Fitting an antibody Fv to ribosomal protein bL17

On bacterial large ribosomal subunit protein bL17, a helix and its neighbouring strands presented greasy side chains among charges of both signs. A binder had to cover the former without stranding the latter away from water. All structures and binding outcomes here came from computation, and none was measured.

The target: MSDLRKLGRRTDHRNAMLRNLVQSLLENGRIITSVTRAKEAQKLAEKMITLAKRGDLHARRQALAYIYNNDVVEKLFDEYGPQYKERNGGYTRVLKMGPRRGDATEMAILELV

The starting Fv: VH: QVQLQESGPGLVKPSETLSLTCTVSGFSMYYFALHWVRQAPGKGLEWLGVIAVLKGPEYNTPFTSRLTISVDTSKNQFSLKLSSVTAADTAVYYCARDTSTYLAHWGQGTLVTVSS VL: EIVLTQSPDFQSVTPKEKVTITCRASQSVDSKLHWYQQKPDQSPKLLIKHASTRASGIPSRFSGSGSGTDFTLTINSLEAEDAATYYCQQIPLLVTTFGQGTKLEIK

Co-folded model of the target and the binder:
């Protein structure tokens, strides 16, 4: 009954989904998703902005390892790093929008402050 | 590149339904919202409503009884239907995508005239 | 519902002059207030985002200021191509509000 391969695929799928959410947020400034996904992506996005505030080569390599689109990494370091340099945390917010139709999943906006 | 293009009939008879589509490309529809805004000749911008694919539509209060905004992800299209139109609904209609609480991406607009 | 009221509705202006347009919100929008320029027969164009940040490609003669309820768009040395209608706008969640517009014409 070991589903190690299934568990691996579910983890890869979730990680790919989170990476796509973080990339979309950093590219466009706000996204709409479930509250749960917004909060998960929020943690990762704020980590990326903290790397951009540091701004060194090691931080850039860490961001490149996570974010697929190099243009988004350039935006992260050239725009958001400087933008948030005087702010200590709280670079994003989750705004609840209420449930969607069908399954009543609680929806949210995740956006840059 | 983000692109938006409005399309639909330029002339609609009074009491009928105005139908428009906005065809989009260059972004994932699932995570974003699309707004409909109109502008009567010589007048200001009037927000009609918005749809987020994963949440559903929201409408400006005066339009809640006449307006339907929908999405077809298989065609990369957002749609607007405004029922029971009058001459007051003559306007240029725009679709626009929000980014960081502002509307950075707009379609070119399409004029709809309500006339016999 | 937040109402955005612009002033003036219309102004006849001379090139090289400084022009100031105001936008007042009925309740605080923090710094989530944006300005658009619209020339005849064109779509609106983003000018200033988040009260004071110029959008990409916008000339430095345009500047914005304010927070809370009172916001100002300034054109420091007007050029003839700046004859247009200007709108302020905000989106707290998804619901959008525009000001009524300020039309600038060249004398």
């Amino acid at each position: 009954m070991s589903d190690l391969r299934k568990l691996g695929r579910r983890t890869d799928h979730r990680n790919a989904m989170l990476r796509n959410l973080v990339q979309s947020l950093l590219e466009n400034g706000r996204i709409i998703t479930s509250v749960t996904r917004a909060k998960e992506a929020q943690k990762l996005a704020e980590k990326m902005i903290t790397l951009a505030k540091r701004g060194d080569l090691h931080a850039r390599r860490q961001a490149l390892a996570y974010i697929y689109n190099n243009d988004v990494v350039e935006k992260l370091f050239d725009e958001y790093g400087p933008q948030y340099k005087e702010r200590n945390g709280g670079y994003t917010r989750v705004l609840k929008m209420g449930p969607r139709r069908g399954d009543a999943t609680e929806m949210a906006i995740l956006e840059l402050v | 590149q983000v692109q938006l293009q409005e399309s639909g009939p330029g002339l609609v008879k009074p009491s009928e339904t105005l139908s428009l589509t906005c065809t989009v490309s260059g972004f994932s529809m699932y995570y974003f919202a699309l707004h409909w805004v109109r502008q009567a000749p010589g007048k200001g911008l009037e927000w009609l409503g918005v749809i987020a694919v994963l949440k559903g539509p929201e409408y400006n209060t005066p339009f809640t009884s006449r307006l339907t905004i929908s999405v077809d992800t298989s065609k990369n299209q957002f749609s607007l239907k405004l029922s029971s139109v009058t001459a007051a609904d003559t306007a240029v209609y725009y679709c626009a995508r929000d980014t960081s609480t502002y509307l950075a991406h707009w379609g070119q607009g399409t004029l709809v005239t309500v006339s016999s | 519902e937040i109402v955005l009221t612009q002033s003036p509705d219309f102004q006849s202006v001379t090139p090289k002059e400084k022009v100031t347009i105001t936008c007042r919100a009925s309740q605080s929008v923090d710094s989530k207030l944006h300005w658009y320029q619209q020339k005849p027969d064109q779509s609106p164009k983003l000018l200033i985002k988040h009260a004071s940040t110029r959008a990409s490609g916008i000339p430095s003669r345009f500047s914005g200021s304010g927070s809370g309820t009172d916001f100002t768009l300034t054109i420091n040395s007007l050029e003839a191509e700046d004859a247009a209608t200007y709108y302020c706008q905000q989106i707290p969640l998804l619901v959008t509000t525009f000001g009524q517009g300020t039309k600038l014409e060249i004398k």

Numbering is sequential along each chain. Binder residues carry VH or VL, and all others belong to the target.

With tyrosine in place of VL Leu94, binding was computed to be weaker. The leucine, in CDR-L3, had rested against Met97 and Ile109. The variant could not be placed reliably, so crowding by the larger ring was only a guess. The start remained the working design.

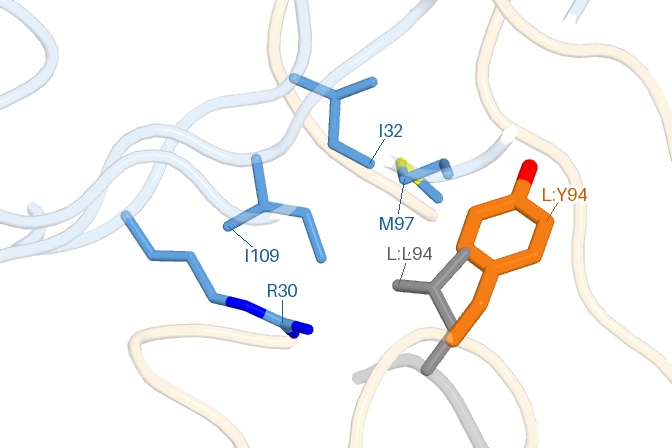
Tyrosine in place of VL Leu94 near Ile32, Met97 and Ile109, with the old side chain gray, the new one orange and target residues blue. Here and below, any dashes link polar atoms that lie close in one sampled model; some don't hold up in repeat predictions, and the text doesn't count them.

Lysine in place of VH Phe32 and aspartate in place of VL Ile91, set against the working design, gave far stronger predicted binding. The phenylalanine had leaned on Asn28 and Ile31; the lysine kept Asn28 and formed a salt bridge with Glu27. The isoleucine had grazed Arg30, whereas the aspartate made a salt bridge and a backbone hydrogen bond to it. Charge pairing probably helped, though neither swap was tested alone. Both were kept.

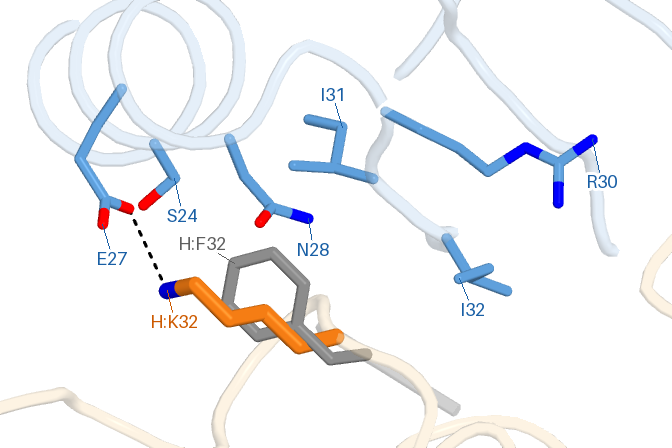
Lysine in place of VH Phe32, with Glu27, Asn28 and Ile31.

Carrying tyrosine in place of VH Asp98 and tryptophan in place of VH Thr101, the Fv was predicted to bind far more weakly. The threonine had touched Arg30, and the tryptophan also reached Gly29, Glu111 and Leu112. However, the aspartate's salt bridge to Arg30 vanished, as did that between VH Lys32 and Glu27. Extra packing apparently could not repay those losses.

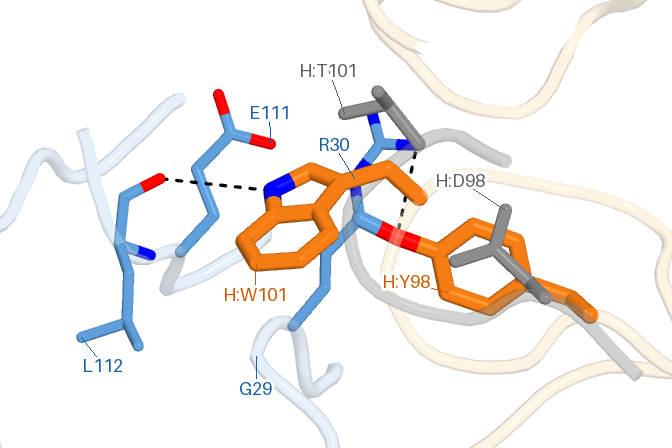
Tyrosine in place of VH Asp98 and tryptophan in place of VH Thr101, with Arg30, Glu111 and Leu112.

With valine in place of VH Ala33 and glutamate in place of VL Leu94, modelled binding suffered badly. The alanine had just brushed Ile32, while the leucine lay against Arg30, Ile32 and Met97. No dependable pose emerged, but burying a charge on that largely greasy patch may have been costly.

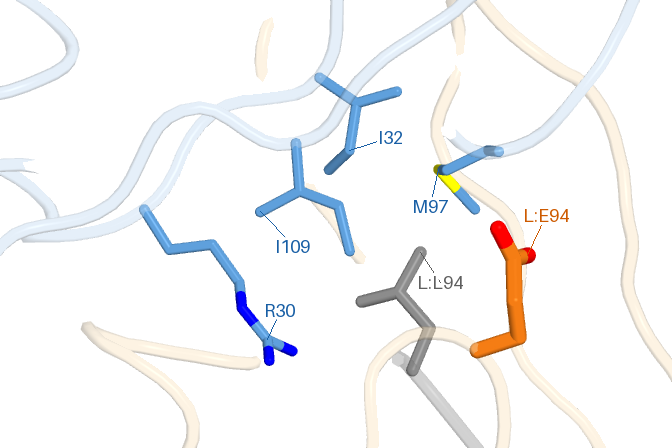
Glutamate in place of VL Leu94, overlaid on the earlier pose with Arg30, Ile32 and Met97.

Tighter binding was computed for arginine in place of VH Tyr30 and histidine in place of VH Ser100. Neither residue at VH position 30 held a steady contact. The histidine preserved the serine's backbone pairing with Asn28 and contact with Gly29, then added packing against Leu112 and a hydrogen bond to its backbone. That reach was a plausible but unisolated cause, and both swaps joined the working design.

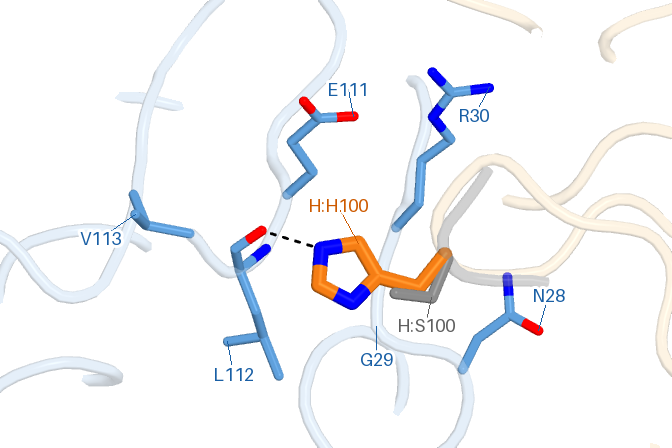
Histidine in place of VH Ser100, with Asn28, Gly29 and Leu112.

Threonine in place of VH His100 and serine in place of VH Thr101, compared with the working design, gave weaker predicted binding. The histidine's links to Asn28 and Leu112 disappeared, leaving the new threonine with Gly29, and the serine scarcely reached Arg30. VL Asp91 and VL Pro92 also lost backbone hydrogen bonds to Arg30. The smaller pair seemed to cover too little.

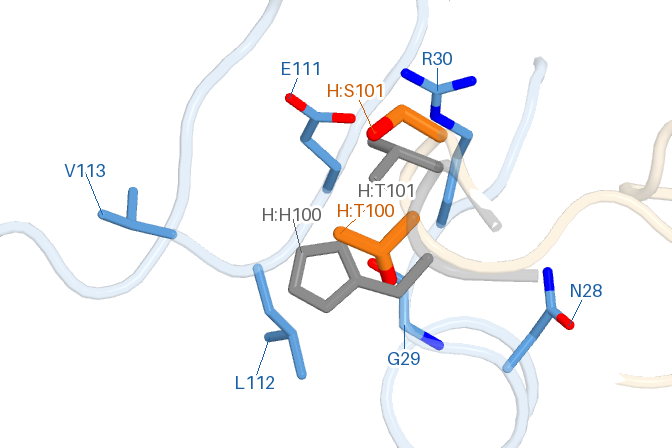
Threonine in place of VH His100 and serine in place of VH Thr101, with Gly29, Arg30 and Leu112.

Bearing tyrosine in place of VH Thr101 and tryptophan in place of VL Leu94, the Fv was expected to be a far weaker binder. The tyrosine kept Arg30 and added a hydrogen bond to Glu111. The tryptophan held Ile32 and Met97 but lost Arg30, and the same two VL backbone bonds broke. Bulk may have unsettled the fit around that arginine.

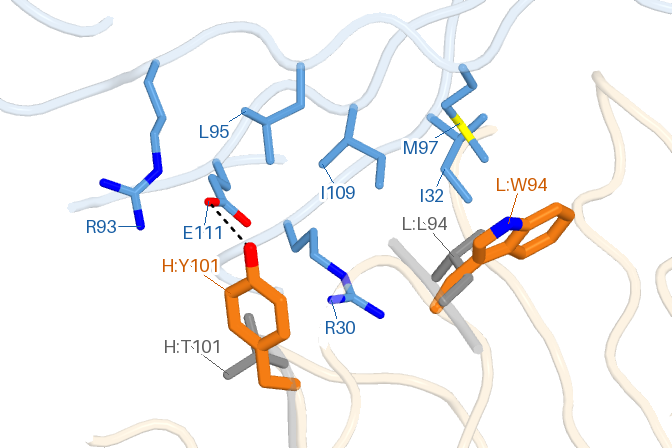
Tyrosine in place of VH Thr101 and tryptophan in place of VL Leu94, with Arg30, Met97 and Glu111.

With arginine in place of VL Pro92, predicted binding improved. The proline's backbone hydrogen bond to Arg30 was lost, along with that of VL Asp91, and the arginine found no lasting partner on the target. The contacts did not explain the gain. The swap was carried forward.

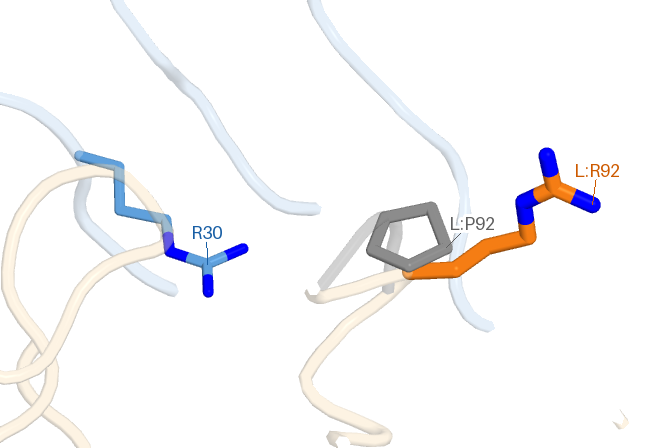
Arginine in place of VL Pro92, with target Arg30.

Much weaker binding was computed for serine in place of VH Ala52 and isoleucine in place of VL Leu94. Both original residues had pressed against Ile32, and the variant had no trustworthy pose. Even an added hydroxyl or a shifted branch might have spoiled a close nonpolar fit.

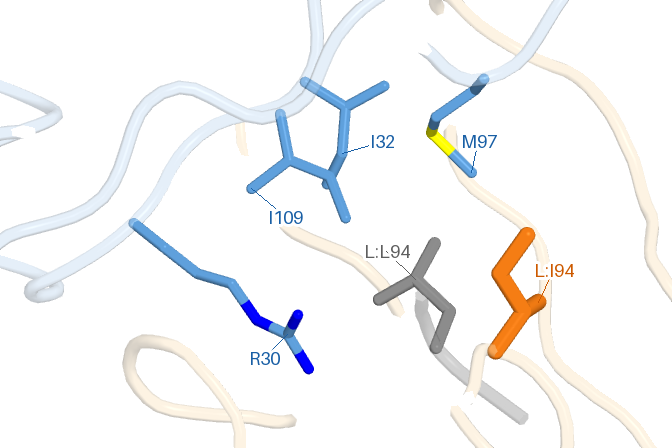
Isoleucine in place of VL Leu94, overlaid on the earlier pose with Ile32 and Met97.

Glycine in place of VH Arg97, against the working design, came out far weaker in predicted binding. The arginine had supplied a salt bridge to Glu27 and a hydrogen bond to Asn28. The new pose was uncertain, but glycine lacked the side chain for either and may also have loosened CDR-H3.

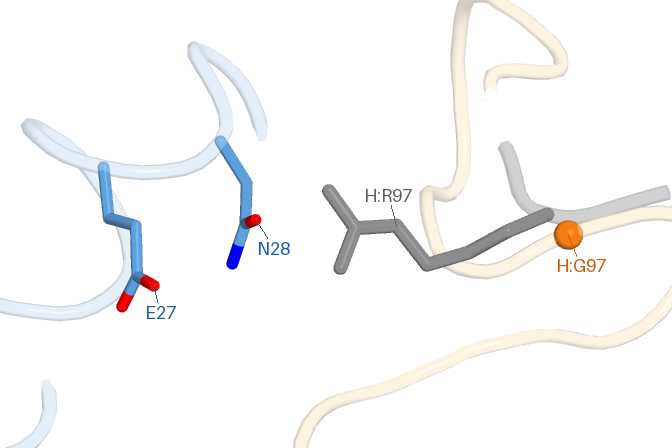
Glycine in place of VH Arg97, with Glu27 and Asn28.

Carrying arginine in place of VH Thr99 and glycine in place of VL Leu94, the Fv was modelled as a much weaker binder. The threonine had only skimmed Asn28, whereas the leucine had covered Arg30, Ile32 and Met97. An emptied hydrophobic contact was one possible cause, though the complex could not be modelled convincingly.

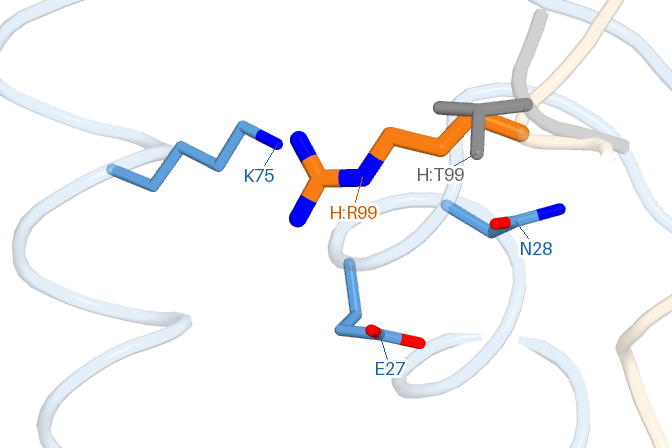
Arginine in place of VH Thr99, overlaid on the earlier pose with Glu27 and Asn28.

With aspartate in place of VH Lys55 and tryptophan in place of VL Leu93, predicted binding suffered heavily. The lysine had stretched along Met97, Arg100 and Met107, and the leucine had met Leu95. The variant's placement was unclear; either the short acid or the bulky ring could have disrupted that packing.

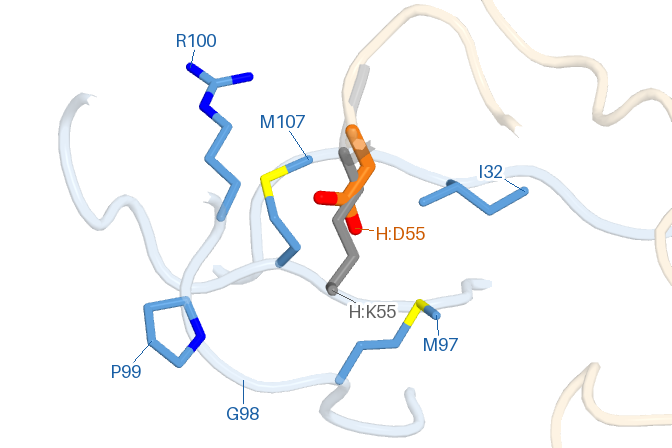
Aspartate in place of VH Lys55, overlaid on the earlier pose with Met97, Arg100 and Met107.

For arginine in place of VH Ala52, the computed result was far weaker binding. The alanine's methyl group had sat against Ile32. No reliable pose was found, and there was probably little room for a long, charged side chain.

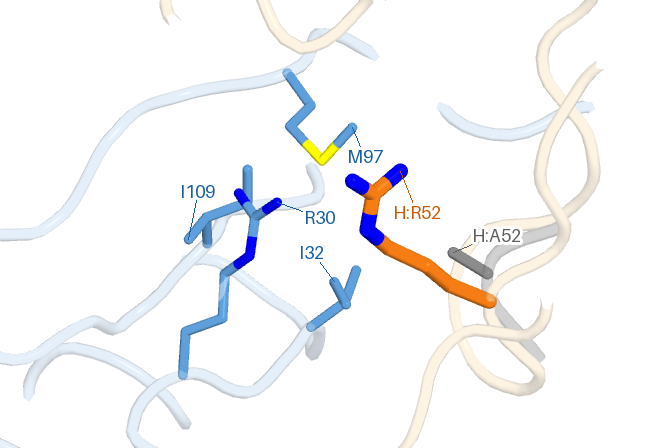
Arginine in place of VH Ala52, overlaid on the earlier pose with Ile32 and Met97.

Aspartate in place of VH His100, relative to the working design, was predicted to bind much more weakly. The histidine had engaged Asn28, Gly29 and Leu112. The new contacts could not be established, but a short carboxylate seemed a poor substitute for a ring able to pack and donate hydrogen bonds.

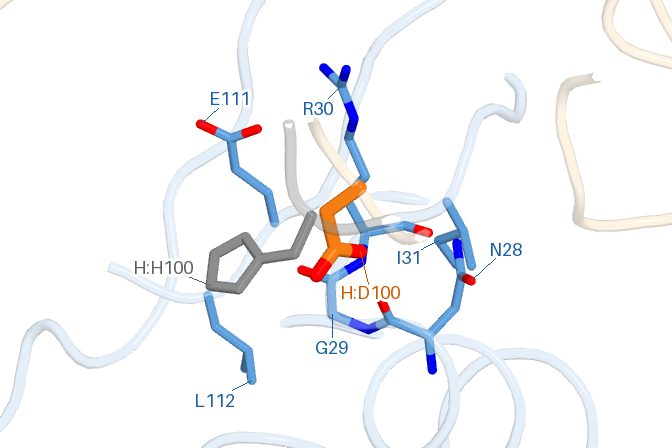
Aspartate in place of VH His100, overlaid on the earlier pose with Asn28, Gly29 and Leu112.

Given valine in place of VH Tyr31 and arginine in place of VL Lys32, the Fv was expected to bind far less well. The tyrosine had covered Asn20, Leu21 and Ile31 while pairing backbones with Ile32. The lysine had formed a salt bridge with Glu111, close to the like-charged Arg93. With two swaps and no credible pose, the cause stayed open.

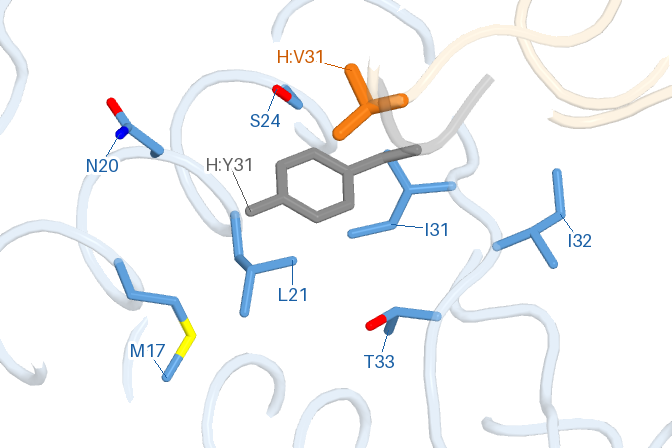
Valine in place of VH Tyr31, overlaid on the earlier pose with Asn20, Leu21 and Ile31.

The best design combined VH Arg30, VH Lys32, VH His100, VL Asp91 and VL Arg92. It had a confidently modelled interface and far better predicted binding than the start.

Its sequence: VH: QVQLQESGPGLVKPSETLSLTCTVSGFSMRYKALHWVRQAPGKGLEWLGVIAVLKGPEYNTPFTSRLTISVDTSKNQFSLKLSSVTAADTAVYYCARDTHTYLAHWGQGTLVTVSS VL: EIVLTQSPDFQSVTPKEKVTITCRASQSVDSKLHWYQQKPDQSPKLLIKHASTRASGIPSRFSGSGSGTDFTLTINSLEAEDAATYYCQQDRLLVTTFGQGTKLEIK

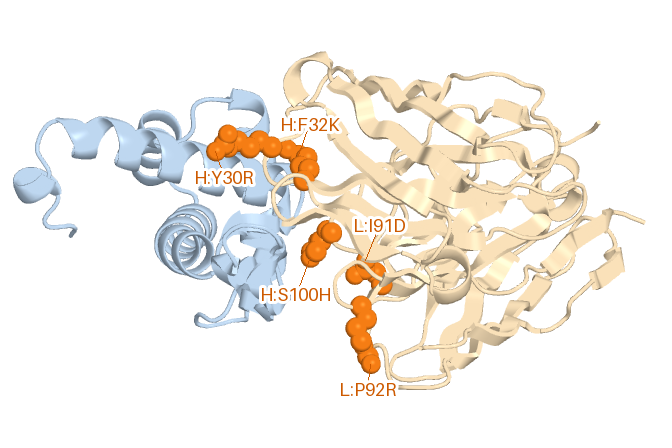
The whole final complex, with the target pale blue, the binder pale orange and side chains that differ from the start as orange spheres.

The predictions favored complementary charges: VH Lys32 and VH Arg97 facing Glu27, and VH Asp98 and VL Asp91 facing target Arg30. They also favored histidine at VH position 100, spanning Asn28 to Leu112. Packing rested on an aromatic VH Tyr31, a small VH Ala52, a long VH Lys55, and the aliphatic VL Leu93 and VL Leu94, although much of this evidence came from paired swaps.

The models argued against replacing VL Leu94, since every variant that did so fared worse, and against enlarging VH Ala52, shrinking VH His100 or trading salt bridges for aromatic bulk.